# Side-chain replacements in a nanobody against a PqqD family protein

The site on this PqqD family protein from Enterobacterales posed a problem of mixed chemistry. Its helices and loops placed hydrophobic side chains among acidic and basic ones, so a binder had to cover nonpolar surface while leaving nearby polar groups either paired or open to water. Everything said here about binding, structures and outcomes alike, was computed rather than measured.

Target sequence: MNEKFFFISEDVKWKEVNESIIIDPDYALNSTAAFVFKRITDGLSNLQIADALSMEFDADISVITADLEDLLQDMQEEKIIKEATQRN

Starting nanobody: EVQLVESGGGLVQAGGSLRLSCAASGFTVSDYLMDWYRQAPGKQRVVVASITNRGYRIYSNSVKGRFTISRDNAKNTVYLQMNSLKPEDTAVYYCAALIVLTEGEVQRYWGQGTQVTVSS

Residues are numbered sequentially along each chain, without an antibody numbering scheme. In the starting model, the binder's CDR1 and CDR2 loops faced target Leu44 and Gln48, while CDR3 ran alongside target Thr85 to Arg87 and covered Phe5. Each variant was made from and compared with the template, the best design up to that point.

## N53K, R54N and L98G

The predicted effect of N53K, R54N and L98G was neutral, and the starting design remained the template. Binder Asn53 and Arg54 had only grazed target Asp42; Asn54 still did, while Lys53 found no lasting partner. Gly98, having no side chain, gave up the packing on target Phe5, a loss tolerated in this combination.

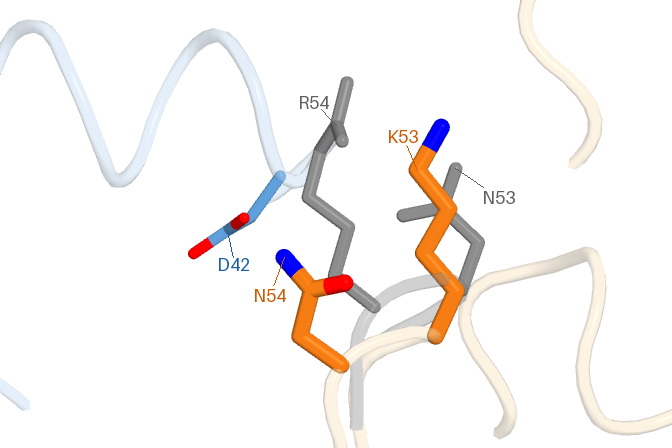
R54N and N53K near target Asp42, with old side chains gray, new ones orange and target residues blue. Each close-up shows one of several predicted models, with close polar atoms joined by dashes; the text follows the consensus of the predictions, so the two can differ.

## Y56Q, G104V and E105Y

Together, Y56Q, G104V and E105Y had a strongly negative predicted effect. In the template, Tyr56 lay against target Arg39, Gly104 made a backbone hydrogen bond with target Thr85, and Glu105 formed a salt bridge with target Arg87. The variant could not be placed reliably. Lost aromatic packing, a constrained backbone and a missing charge pair were all plausible causes.

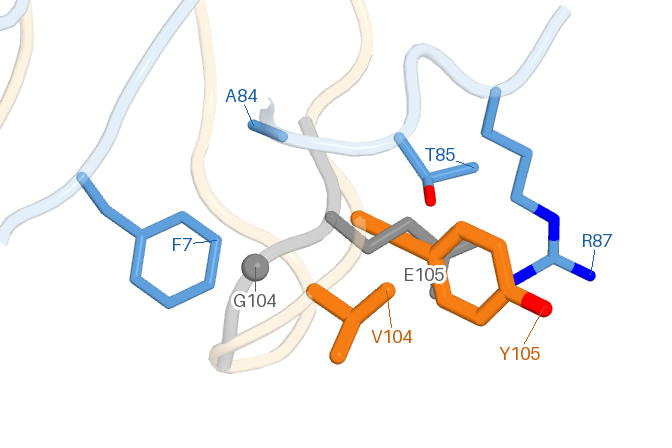
E105Y and G104V laid onto the template's pose, near target Phe7, Thr85 and Arg87.

## Y59I, V106T and Q107E

Combining Y59I, V106T and Q107E left predicted binding about the same. Binder Thr106 kept the backbone hydrogen bonds to target Thr85 and Arg87 but lost valine's packing on Phe5 and Gln86. Binder Glu107 added a hydrogen bond to target Asn88, Arg108 lost its salt bridge to target Glu3, and Ile59 stayed peripheral. Gains and losses may have cancelled, and the template was kept.

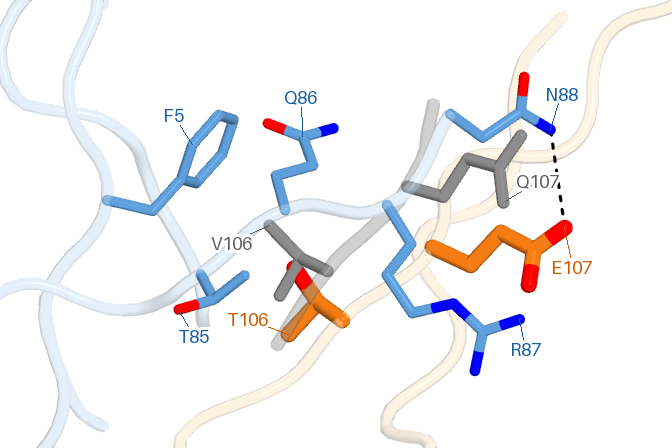
V106T and Q107E with target Phe5 and Thr85 to Asn88.

## L33Y, Y56D and G104Q

For L33Y, Y56D and G104Q, the predicted effect was strongly negative. Binder Leu33 had rested on target Leu44, Tyr56 on target Arg39, and Gly104 had bonded to the target backbone. No dependable arrangement emerged for the variant, so added bulk at positions 33 and 104 could not be separated from the loss of the ring at 56.

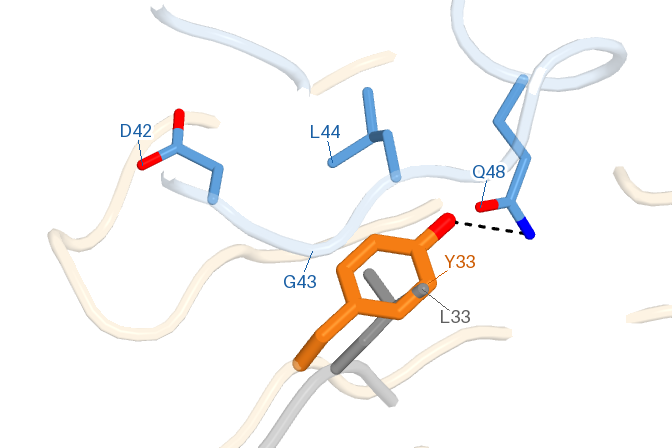
L33Y beside target Asp42, Gly43, Leu44 and Gln48.

## Y56F, Y59H and R108K

The variant carrying Y56F, Y59H and R108K was predicted to be neutral and was not adopted. Binder Phe56 retained the contact with target Arg39 and also reached Phe35, suggesting that the tyrosine hydroxyl was dispensable. Binder Lys108 preserved the positive charge and the salt bridge to target Glu3, though not the packing on Phe5. The binder's His59 made only marginal contact.

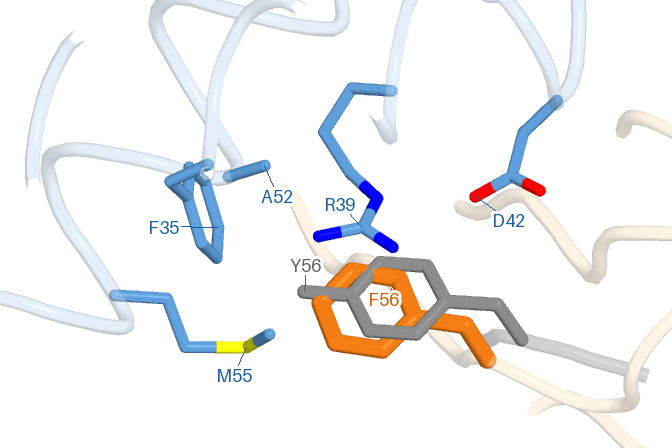
Y56F with target residues including Phe35 and Arg39.

## L33Y

On its own, L33Y had a strongly negative predicted effect. Binder Leu33 had made a hydrophobic contact with target Leu44, and with tyrosine there the complex could not be modelled with confidence. The longer, rigid ring probably did not fit. This replacement could have sufficed to explain the earlier result with Y56D and G104Q, although that did not show those two to be harmless.

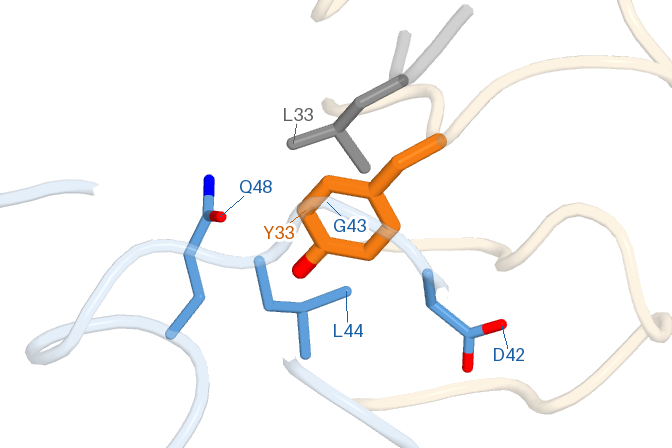
L33Y facing target Leu44 and its neighbours.

## R57G, L98I and V106T

A large negative effect was predicted for R57G, L98I and V106T. Template residues Leu98 and Val106 had both covered target Phe5, whereas Arg57 merely brushed target Met55. With no reliable placement for the variant, contacts did not explain the result. V106T had been tolerated in other company, so the cause might have been altering both partners of Phe5 at once, or loosening CDR2 with glycine.

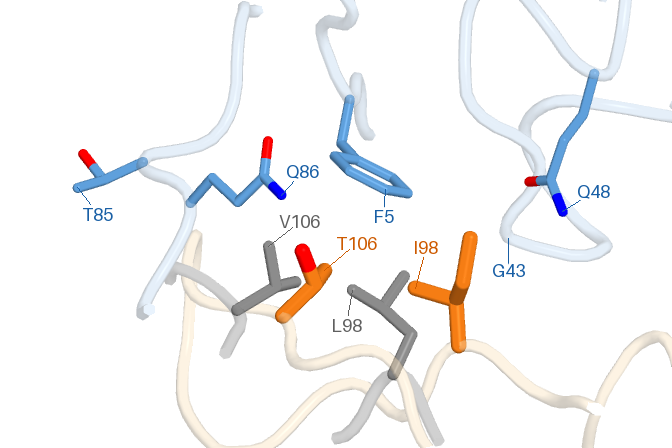
V106T and L98I around target Phe5, Gly43 and Gln86.

## D35Y

The single replacement D35Y was strongly negative in its predicted effect. Binder Asp35 had hydrogen-bonded to target Gln48, a natural pairing of carboxylate and amide. The tyrosine variant had no well-defined binding mode, probably because a bulky ring could not reproduce that short polar link in the space available.

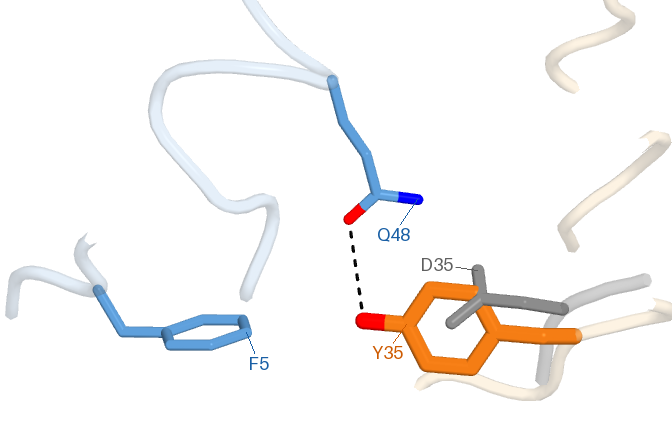
D35Y with target Phe5 and Gln48.

## Y56F, L101V and E103D

No appreciable effect was predicted for Y56F, L101V and E103D, so the template stood. Binder Phe56 again lay against target Phe35 and Arg39, and Val101 kept leucine's contact with target Arg87. Binder Asp103 no longer packed against target Glu10 but still held a negative charge near it. All three replacements conserved the character of their side chains.

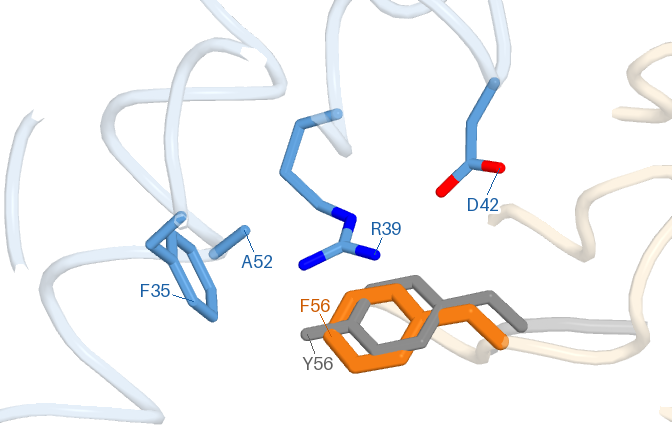
Y56F among target Phe35, Arg39, Asp42 and Ala52.

## T52Q, E105N and R108V

With T52Q, E105N and R108V, the predicted effect was sharply negative. Binder Thr52 had sat against target Asp42 and Leu44, while binder Glu105 and Arg108 had formed salt bridges with target Arg87 and Glu3. The variant's position on the target was uncertain. Removing both charges, or crowding position 52 with a longer side chain, could have been responsible.

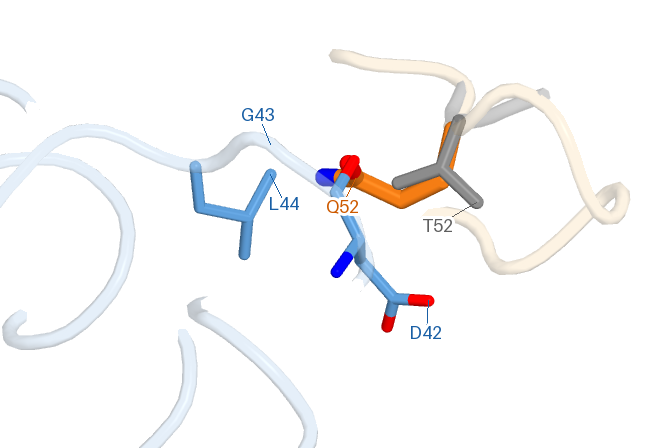
T52Q laid onto the template's pose, beside target Asp42, Gly43 and Leu44.

## E103D

Taken alone, E103D was neutral in the prediction and was not retained. Shortening the binder side chain removed its packing on target Glu10 but left the two carboxylates close together, so any repulsion presumably persisted.

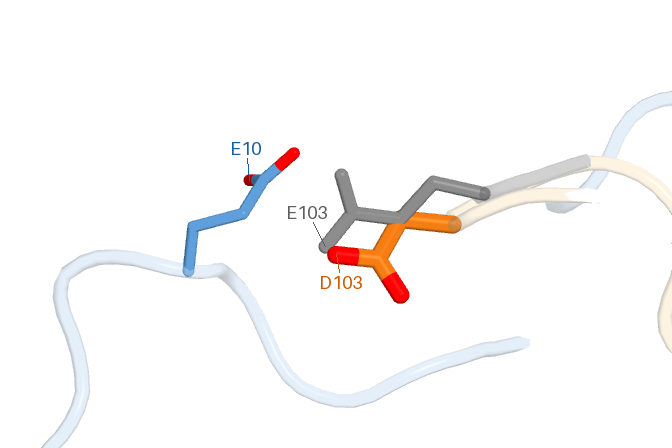
E103D opposite target Glu10.

## N53Y, L101Q and V106I

The replacements N53Y, L101Q and V106I made little predicted difference, leaving the template unchanged. Binder Tyr53 settled against target Asp42, which asparagine had hardly reached, while Gln101 lost leucine's contact with target Arg87. Binder Ile106 preserved both the backbone hydrogen bonds and the packing on target Phe5 and Gln86, consistent with room for a slightly larger aliphatic group.

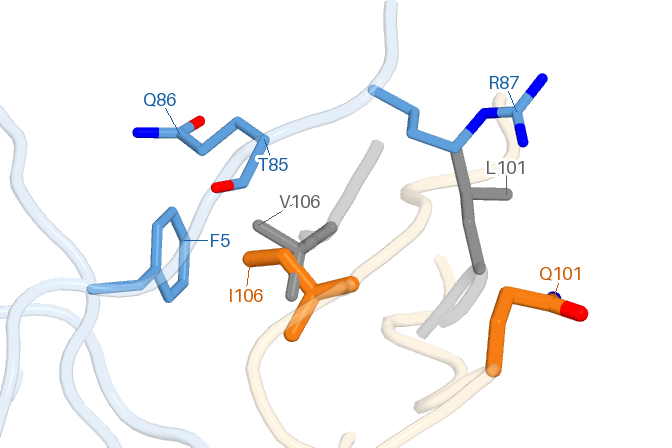
V106I and L101Q with target Phe5, Thr85, Gln86 and Arg87.

## E103H

E103H had a neutral predicted effect and was not carried forward. Binder His103 removed the like-charge pairing with target Glu10 but made no persistent contact of its own. Relieving the repulsion while giving up the packing apparently brought no net benefit.

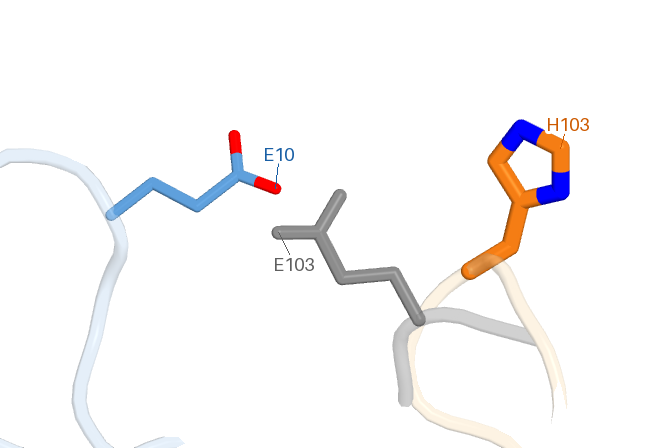
E103H near target Glu10.

## T52S and L98T

The predicted effect of T52S with L98T was positive, and this variant became the template. Binder Ser52 gave up threonine's contact with target Leu44, stayed against Asp42 and gained a hydrogen bond to it. Without the methyl group, the hydroxyl may have been freer to face the carboxylate. Binder Thr98 still covered target Phe5, and Tyr56 now reached target Ala52. Neither replacement was tested alone, so the gain belonged to the pair.

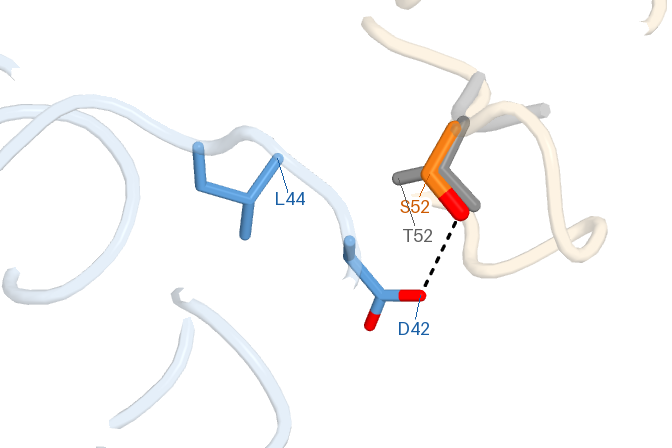
T52S beside target Asp42 and Leu44.

## N53R

On the new template, N53R had a negative predicted effect and was dropped. Binder Asn53 had lightly touched target Thr41 and Asp42, whereas Arg53 hydrogen-bonded to the Thr41 backbone. The contacts did not explain the decline, a reminder that an added hydrogen bond need not improve a design.

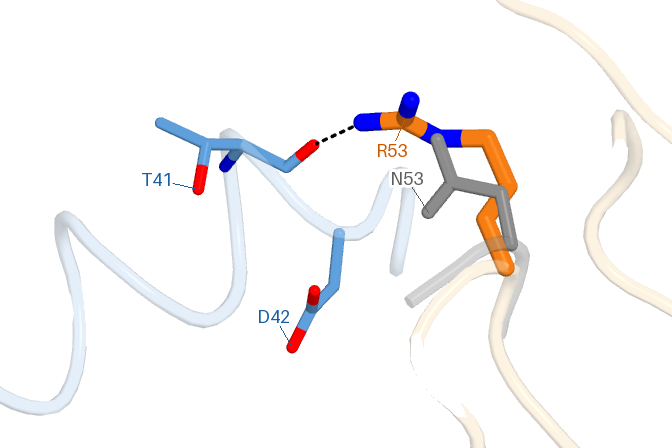
N53R with target Thr41 and Asp42.

## I58L

I58L produced a positive predicted effect and joined T52S and L98T in the template. Binder Ile58 had touched target Leu44 and Asp51; Leu58 instead lay along the target helix, against Gln48, Asp51, Ala52 and Met55. Because the two side chains are isomers, shape was the likely reason: leucine branches farther from the backbone and seemed to follow the helical surface better.

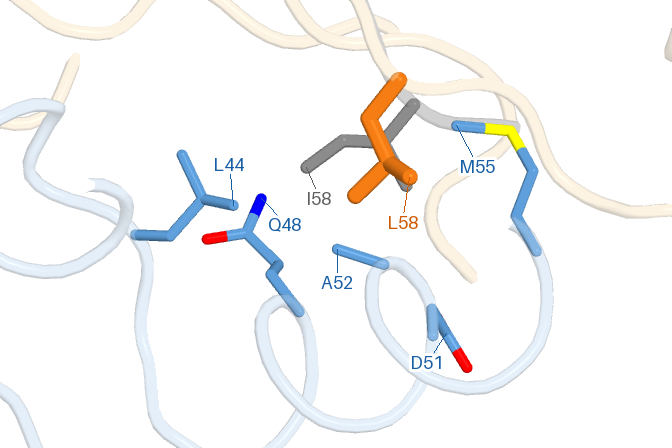
I58L with target Leu44, Gln48, Asp51, Ala52 and Met55.

## L33D, S52K and V106E

Introducing L33D, S52K and V106E had a strongly negative predicted effect. In the template, Leu33 and Val106 covered target Leu44 and Phe5, and Ser52 bonded to target Asp42. No trustworthy complex was obtained for the variant. Carboxylates would be costly to bury against those hydrophobic residues, and lysine, although opposite in charge to Asp42, may have been too long.

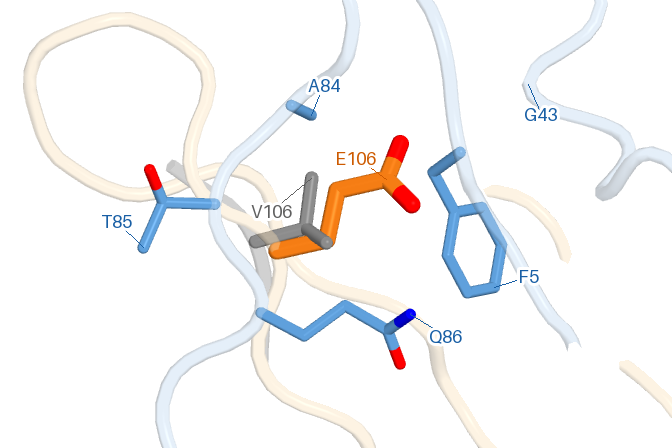
V106E laid onto the template's pose, near target Phe5, Thr85 and Gln86.

## S50I and Y56E

For S50I with Y56E, the prediction was strongly negative. Binder Ile50 exchanged serine's hydrogen bond to target Gln48 for packing on Leu44 and Gln48. Binder Glu56 formed a salt bridge with target Arg39, but approached the acidic Asp42 and surrendered tyrosine's broad packing. Binder Ser52 also lost its hydrogen bond, and Leu58 part of its helical contact. The new salt bridge apparently could not offset this wider disturbance.

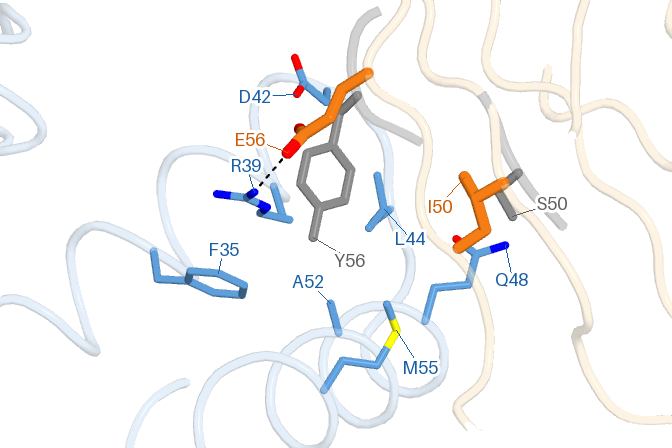
Y56E and S50I near target Arg39, Asp42, Leu44 and Gln48.

## R54H, T98L and E103T

A positive effect was predicted for R54H, T98L and E103T, and all three were kept. In this template Arg54 had hydrogen-bonded to target Thr41 and formed a salt bridge with Asp42; binder His54 rested on Thr41 and hydrogen-bonded to Asp42. The restored binder Leu98 reached target Gly43 as well as Phe5. Binder Thr103 removed the like charge near target Glu10 and, unlike histidine, packed against Phe7 and Glu10. Any of these changes could have contributed.

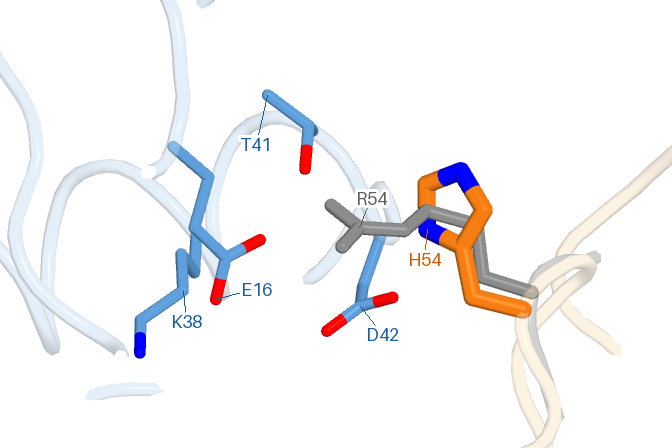
R54H with target Glu16, Lys38, Thr41 and Asp42.

## The resulting design and the needs of the site

This last variant ranked best overall, with predicted binding far better than that of the start. It carried T52S, R54H, I58L and E103T, position 98 having returned to leucine.

Final nanobody: EVQLVESGGGLVQAGGSLRLSCAASGFTVSDYLMDWYRQAPGKQRVVVASISNHGYRLYSNSVKGRFTISRDNAKNTVYLQMNSLKPEDTAVYYCAALIVLTTGEVQRYWGQGTQVTVSS

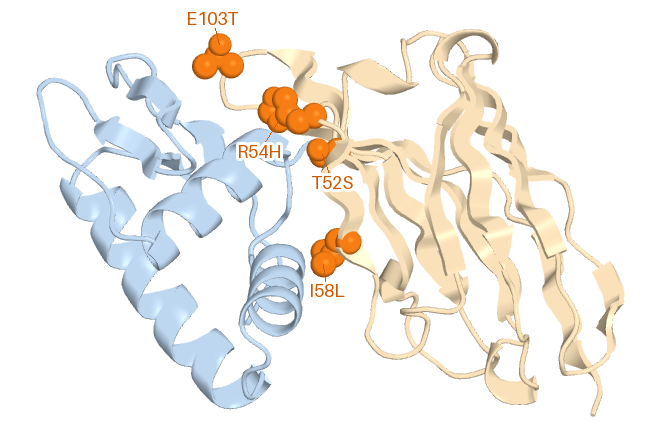
The final complex, with the target pale blue, the binder pale orange and side chains that differ from the start as orange spheres.

Around target Asp42, Leu44 and Gln48, the predictions favored a compact binder surface: aliphatic Leu33, with short hydrogen-bonding side chains at Asp35, Ser50 and Ser52. Beside these, they favored an aromatic ring at binder position 56 against target Arg39, and leucine at 58 along the helix, the only gain traced to a single replacement.

In CDR3, the preferred design paired the backbone of Gly104 and Val106 with the target's Thr85 to Arg87 segment, and covered target Phe5 with Leu98 and Val106. Binder Glu105 and Arg108 supplied charges opposite to target Arg87 and Glu3. Binder His54 and Thr103 were favored as part of a combination, while positions 59, 101 and 107 appeared tolerant.

The predictions argued most directly against tyrosine at binder positions 33 and 35 and, less strongly, arginine at 53. Combined replacements also cautioned against long side chains at 52, replacing Gly104, losing the ring at 56, and placing acids against the target's hydrophobic residues.